Arginines and lysines want charged or polar partners, while exposed leucines and isoleucines want to be covered, and this site on the putative 2'-deoxynucleoside 5'-phosphate N-hydrolase 1 from Lactobacillales put both kinds side by side. Every structure and binding outcome here was computed, and none was measured at the bench.

Target sequence: MKIYFAAAIRGGREDRQLYQKLISFLKMNKHQQVLTEHIGSSQLISTRESKLSDKEIRDRDIDLLTQADLVIAETSQPSLGVGYELAQAEQQAKPVIILHRPGKSTLSAMINGTDYFKDKVHQYETLEDAKRVLNSELELVAKQIKNASEEK

Starting 66-residue minibinder: QSFIFRIIMALIDILEALVEEKEKNKDGEDKEELEEAIDAVYDYVMDLMEENEDDEETRKFLARFN

The predicted pose of the binder on its target:
Amino acid sequence: MKIYFAAAIRGGREDRQLYQKLISFLKMNKHQQVLTEHIGSSQLISTRESKLSDKEIRDRDIDLLTQADLVIAETSQPSLGVGYELAQAEQQAKPVIILHRPGKSTLSAMINGTDYFKDKVHQYETLEDAKRVLNSELELVAKQIKNASEEK
Amino acid sequence: QSFIFRIIMALIDILEALVEEKEKNKDGEDKEELEEAIDAVYDYVMDLMEENEDDEETRKFLARFN
Repeated sequence: MKIYFAAAIRGGREDRQLYQKLISFLKMNKHQQVLTEHIGSSQLISTRESKLSDKEIRDRDIDLLTQADLVIAETSQPSLGVGYELAQAEQQAKPVIILHRPGKSTLSAMINGTDYFKDKVHQYETLEDAKRVLNSELELVAKQIKNASEEK
Repeated sequence: QSFIFRIIMALIDILEALVEEKEKNKDGEDKEELEEAIDAVYDYVMDLMEENEDDEETRKFLARFN
């Protein structure tokens, strides 16, 4: 299973460390590959090269999203990029898991009001809460992928 | 270019070198150490940029991110 993990990179140190721990947790399952495990570093390096246009940067990230079997978005820190990635996931009919900390922010109506994301938004407070949500939802997604391939 | 922005760009060059070395050694014994170094340099670069948003070049560079 190839996972596109989407999160804000400008939310501060605590959020960066939380996202690193979530990615490490996802990588513990040998059947799971996180395509974006170094997305922050990759974005810094690509932007530093100064030769990549905004289109090239965008297209690189969206190509990874297109390759993914699942999009996991952490939405607690508002981000235009994460919102755009979620819209791309909807457009491509990608399975989605959205993790949101209500104590950090109110999730945008642009996400909450989208029918495709209904029942895909999971509120959590702690890293352990997020791990429990991911364990349950990843099992369901893996079954959905397996059932779809057996029916075709 | 401002002095702080030149330092930030140099640190990103170091980050790139670490990432490239990690890719060469995907199954190497140093993989865990390289990942720790990548995370540490990344966190430092991000902290430094956020601390210097009044520098115009740094602010413009950050504005291109997600």

The binder began with three helices. The first lay against the target's Ser41, Leu44, Ile45 and Arg48. The second also reached target Leu44 and offered acidic side chains to target Arg13 and Arg16, while the third helix and the tail sat by target Thr47. Each variant was built on the best design so far, which I'll call the template, and compared with it.

In the R64M variant, the predicted interaction with the target was strengthened. Binder Arg64, on the third helix, had touched target Thr47, hydrogen-bonded to the Leu52 backbone and formed a salt bridge with Asp54. Methionine kept only the Thr47 contact, while binder Glu16 gained a salt bridge to target Lys51. Exposed polar contacts compete with water, so the arginine's may have been worth less than they looked. This variant became the template.

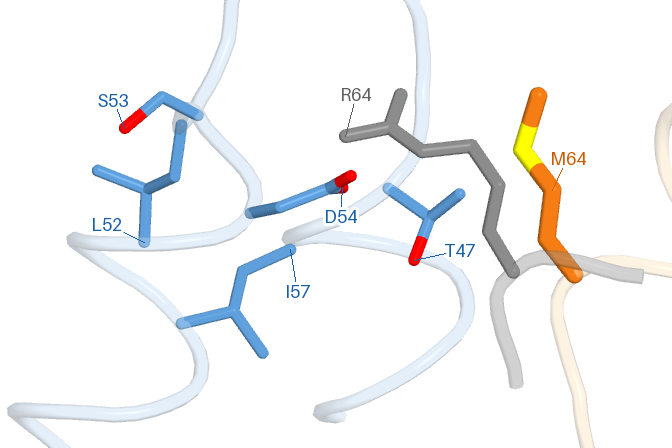
R64M beside target Thr47, Leu52 and Asp54, with the old side chain in gray, the new one in orange and target residues in blue. Only one of the repeated predictions is pictured each time, with dashes for its possible hydrogen bonds; only those that persist from model to model count as bonds in the text.

Y42S amounted to a downgrade in predicted binding. From the second helix, binder Tyr42 had spread across target Arg16, Gly40, Ser41 and Leu44. Serine reached only Ser41, and its new hydrogen bond to that residue's backbone apparently could not replace the coverage of a ring. Tyrosine stayed.

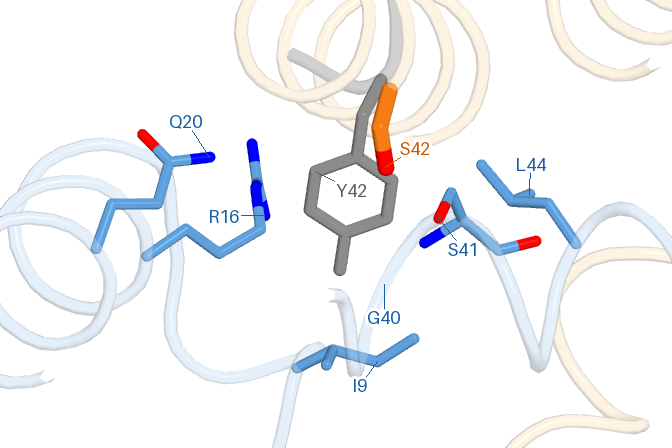
Y42S with target Arg16, Gly40, Ser41 and Leu44.

When N66L was introduced, modelled binding held about steady. The binder's terminal Asn66 had only grazed target Ser79, Leu80 and Gly81, whereas leucine settled against target Ile9 and Arg10. However, binder Leu62 and Phe65 lost touch with Arg10, and binder Met46 with target Leu44, so gains and losses may have cancelled. The swap was not kept.

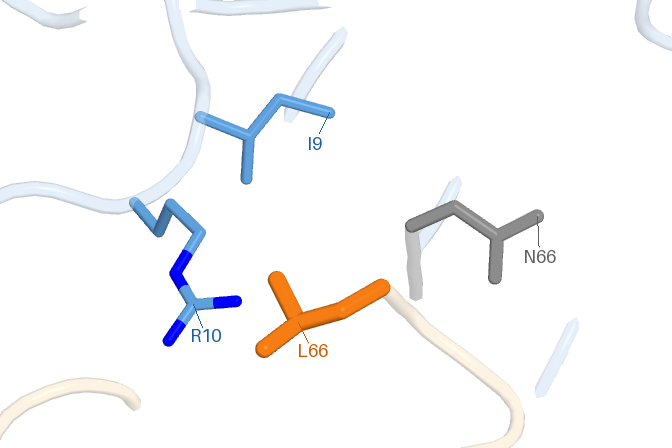
N66L near target Ile9 and Arg10, with the old binder superimposed on the new pose.

Adding F65Q to the binder was predicted to make binding much tighter. In the tail, Phe65 had rested against target Ile9, Arg10, Gln43, Leu44 and Thr47. Glutamine covered less, staying against Arg10 and Leu44, but it hydrogen-bonded to Thr47 and the Leu44 backbone. Binder Phe61 also reached Leu44, although salt bridges from binder Asp43 to target Arg13 and from binder Glu53 to target Arg10 disappeared. The amide plausibly satisfied polar groups that a phenyl ring could only cover. The template now carried R64M/F65Q.

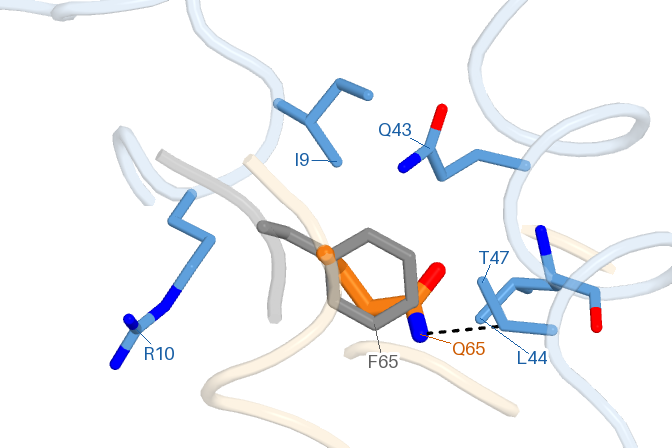
F65Q among target Arg10, Gln43, Leu44 and Thr47.

In the K22S variant, the computed interaction was essentially preserved. Lys22, on the binder's first helix, had paired with target Glu37 and hydrogen-bonded to His38, but it also sat near the positive charge of target Lys27. Serine scarcely reached His38, and binder Glu35 switched from Lys27 to that histidine. Relief from repulsion may have offset the lost bonds. The template kept its lysine.

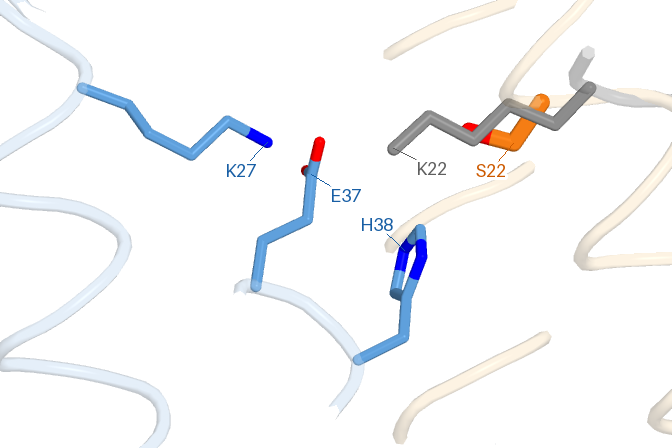
K22S facing target Lys27, Glu37 and His38.

L15Y came out as a severe downgrade in predicted binding. Binder Leu15, on the first helix, had sat against target Ser41. With tyrosine there, the binder could not be placed reliably, which left no new contacts to interpret. Crowding by the larger ring is possible but only a guess, and the swap was dropped.

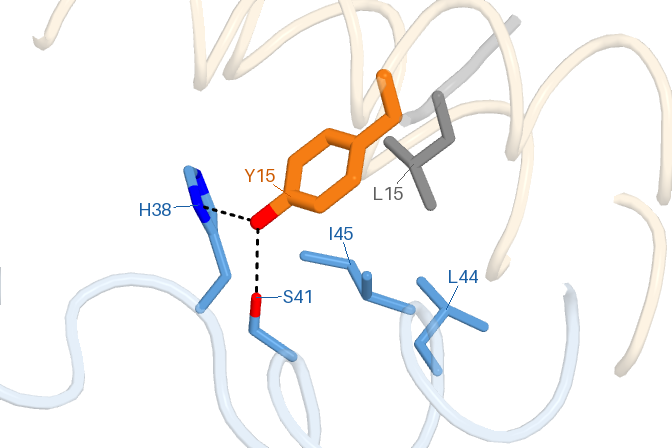
L15Y with target His38, Ser41, Leu44 and Ile45.

With I38V introduced, the model showed looser binding. Binder Ile38, on the second helix, touched target His38, and so did valine, which is one carbon smaller. The only other change was that binder Lys22 no longer sat close to target Lys27, so the contacts did not explain the loss. Isoleucine was retained.

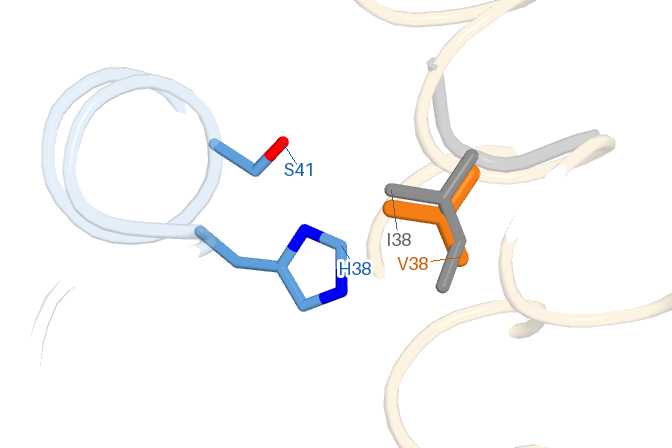
I38V next to target His38 and Ser41.

Adding K22D/Q65F made the expected binding weaker. Binder Asp22 kept a hydrogen bond to target His38, but put a negative charge beside target Glu37 where there had been a salt bridge. Binder Phe65 recovered its broad contact and gave up the hydrogen bonds to target Leu44 and Thr47, while binder Asn66 gained one to target Arg10. The earlier F65Q result made the reversal a likely contributor, but the aspartate's share could not be separated. Neither swap was kept.

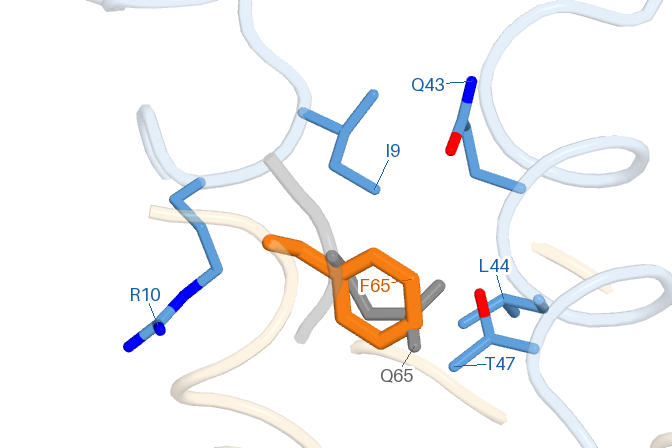
The Q65F swap among target Ile9, Arg10, Gln43, Leu44 and Thr47.

In the Y42K variant, the predicted interaction was greatly weakened. Of the tyrosine's target partners, Arg16, Gly40, Ser41 and Leu44, lysine retained only Gly40. New contacts from binder Leu15 and Met46 did not rescue it. Taken with the serine result, this suggested that the spot needed a broad, flat side chain, and a positive charge near Arg16 may have added a penalty. The template was unchanged.

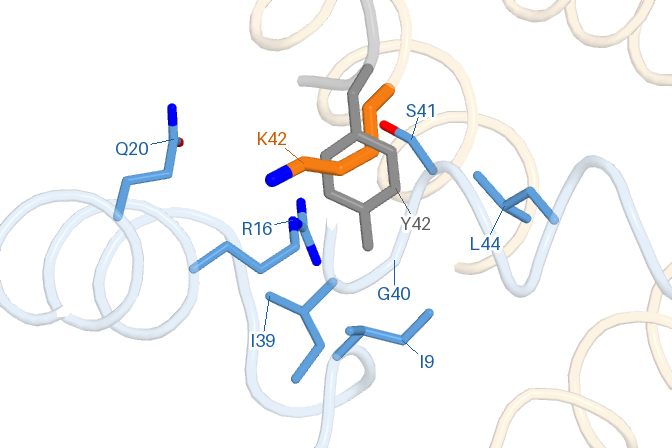
Y42K with target Arg16, Gly40, Ser41 and Leu44.

D43E counted as a downgrade in modelled binding. On the second helix, binder Asp43 had combined a salt bridge to target Arg16 with a hydrogen bond to target Gln20. Glutamate kept the bridge and lay along the arginine, but lost Gln20. Since the charge was the same, the shorter reach of aspartate probably fitted better, and it stayed.

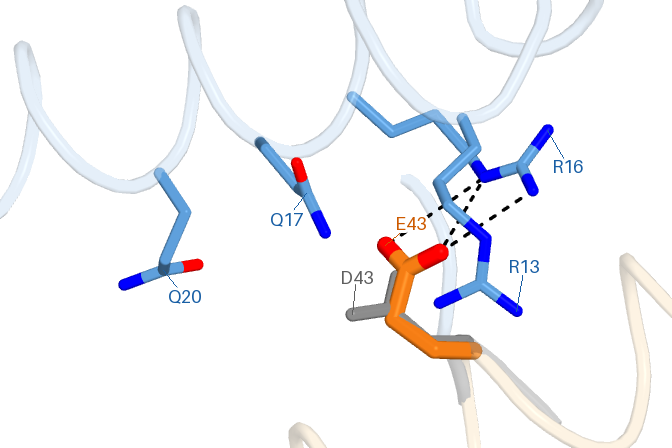
D43E beside target Arg13, Arg16 and Gln20.

When L15Y/E35P went in, predicted binding became looser. This time binder Tyr15 hydrogen-bonded to target Ser41 and touched Leu44 and Ile45. On the second helix, proline removed binder Glu35's salt bridge to target Lys27, along with its unfavorable proximity to Glu37, and made little contact itself. Among other shifts, binder Ile12 lost target Ile45, and binder Lys22 lost its hydrogen bond to target His38. The drop was smaller than with L15Y alone, for reasons the contacts left unclear, and the pair was discarded.

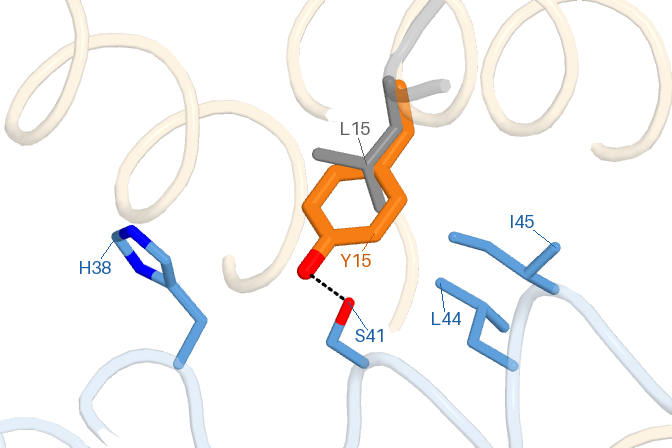
The L15Y swap of this pair, near target Ser41, Leu44 and Ile45.

Putting F61M into the binder was computed to make binding much weaker. Phe61, on the third helix, had spanned target Leu44, Thr47 and Arg48. Methionine lost Thr47, and the backbone hydrogen bond between binder Met9 and Arg48 went too. Binder Glu16 and Met49 picked up contacts, but a flexible chain seemed a poor substitute for the rigid ring. Phenylalanine remained.

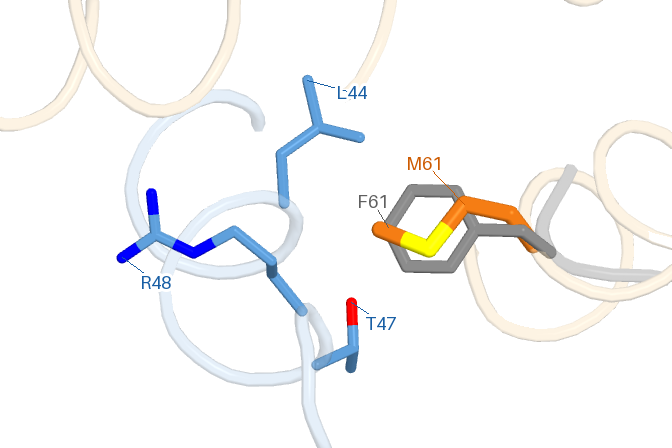
F61M against target Leu44, Thr47 and Arg48.

In the E16N variant, the modelled interaction was sharply weakened. Binder Glu16, on the first helix, had leaned on target Ile45 and paired with Lys51. The shorter, neutral asparagine instead met target Gln43 and hydrogen-bonded to the Leu44 backbone. Binder Met9 lost its backbone bond to target Arg48, and binder Phe61 came off Leu44. The change of partners suggested a shifted pose on top of the lost charge pair, and the swap was rejected.

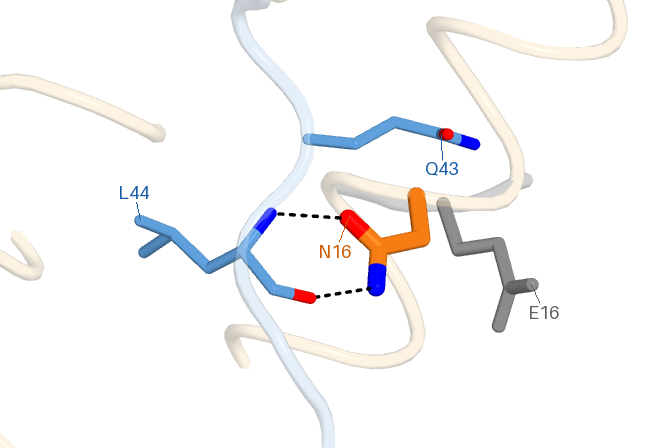
E16N near target Gln43 and Leu44, with the old binder superimposed on the new pose.

I12V/D39Y was an upgrade in predicted binding. On the first helix, Val12 kept isoleucine's contacts with target Ile45 and Arg48 but let go of Leu44. On the second, Tyr39 kept aspartate's contact with target Gln20, added His38 and hydrogen-bonded to the Glu37 backbone. Target Arg48 gained a salt bridge from binder Glu16 and lost the backbone bond with binder Met9. The tyrosine's reach is a tempting explanation, but neither swap was tried alone. Both joined the template.

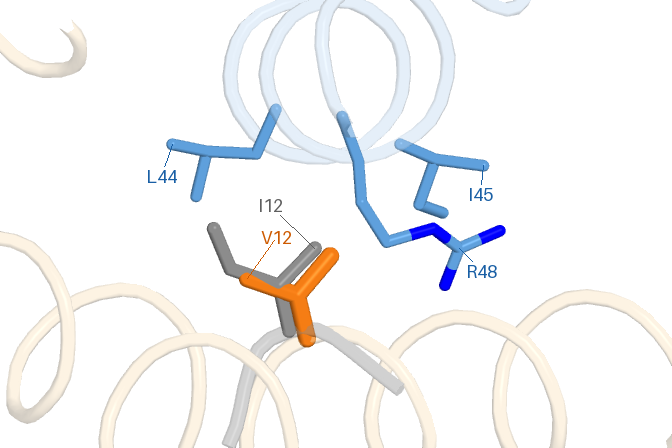
The I12V swap beside target Leu44, Ile45 and Arg48.

Once Q65L was introduced, the model gave looser binding. Leucine fitted against target Gln43, Leu44 and Thr47, but could not make glutamine's hydrogen bonds to Thr47 and the Leu44 backbone. Extra nonpolar contacts from binder Leu15 and Met46 apparently did not compensate, so glutamine stayed.

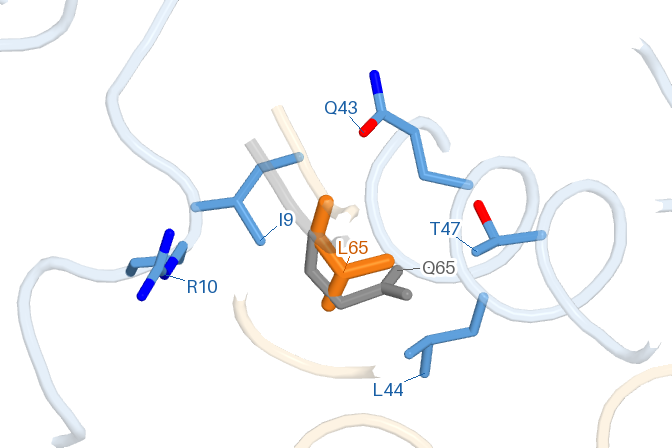
Q65L with target Gln43, Leu44 and Thr47.

Adding M46I/E50L was predicted to make binding far weaker. Both swaps sat on the second helix. Binder Ile46 kept methionine's contacts with target Arg16 and Leu44 and added Ile9, while binder Leu50 traded a salt bridge to Arg16 for contact with target Arg10. Farther away, binder Glu16 lost its bridge to target Lys51, and binder Lys22 its bonds to target Glu37 and His38. The loss of charge pairing was a plausible cause, though neither swap could be blamed individually. The template took neither.

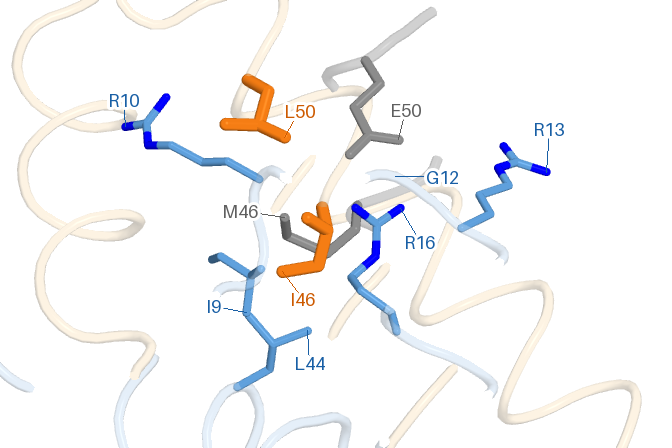
M46I/E50L among target Ile9, Arg10, Arg16 and Leu44.

In the Q65I variant, the expected interaction was weakened. Like leucine, isoleucine touched target Gln43, Leu44 and Thr47 without hydrogen-bonding to them. No other contacts changed, which strengthened the case that the amide mattered more here than nonpolar surface. Binder Gln65 was retained.

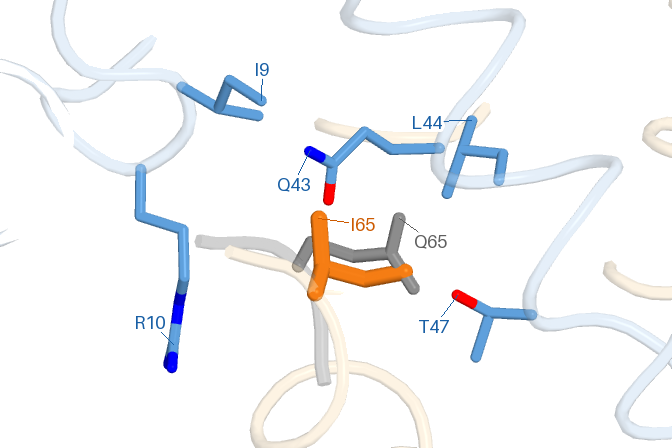
Q65I with target Gln43, Leu44 and Thr47.

E16A registered as a downgrade in computed binding. Alanine still touched target Ile45, but the salt bridges to target Arg48 and Lys51 were gone. Both neutral replacements for binder Glu16 had now fared worse, pointing to its charge as the useful feature. Alanine may have cost less than asparagine because it stayed on Ile45. The swap was not carried forward.

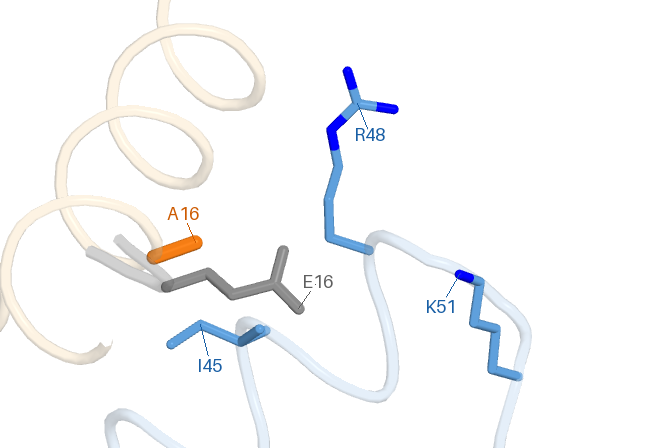
E16A facing target Ile45, Arg48 and Lys51.

The best design overall was I12V/D39Y/R64M/F65Q, which had a confidently modelled interface and was predicted to bind far better than the starting binder.

Its sequence: QSFIFRIIMALVDILEALVEEKEKNKDGEDKEELEEAIYAVYDYVMDLMEENEDDEETRKFLAMQN

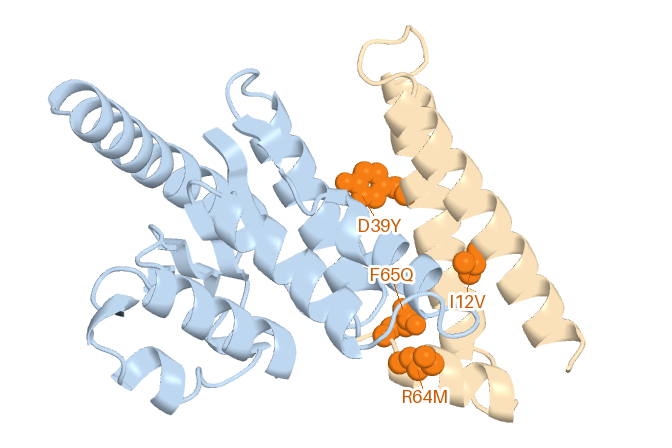
The whole final complex, with the target in pale blue, the binder in pale orange and the side chains changed by I12V/D39Y/R64M/F65Q as orange spheres.

For this target, the predictions favored aromatic rings at binder positions 42 and 61, covering the target stretch from Gly40 to Arg48 and sharing its Leu44. Around them, they preferred leucine to tyrosine at binder position 15, isoleucine to valine at 38 and methionine to arginine at 64. Binder Val12 and Tyr39 were favored as a pair. In the tail, position 65 did best with glutamine, whose amide could bond to target Thr47 and the Leu44 backbone.

The predictions also favored acids opposite the target's basic residues: binder Glu16 for Arg48 and Lys51, and binder Asp43 for Arg16. Binder Asp47 and Glu50 shared that arginine, though their individual worth was not tested. Binder positions 22 and 66 each tolerated a swap without benefit. The changes to avoid were replacing either central ring with a small or flexible side chain, neutralizing Glu16, lengthening Asp43, and putting a purely hydrophobic side chain at 65, even one that touched more of the target.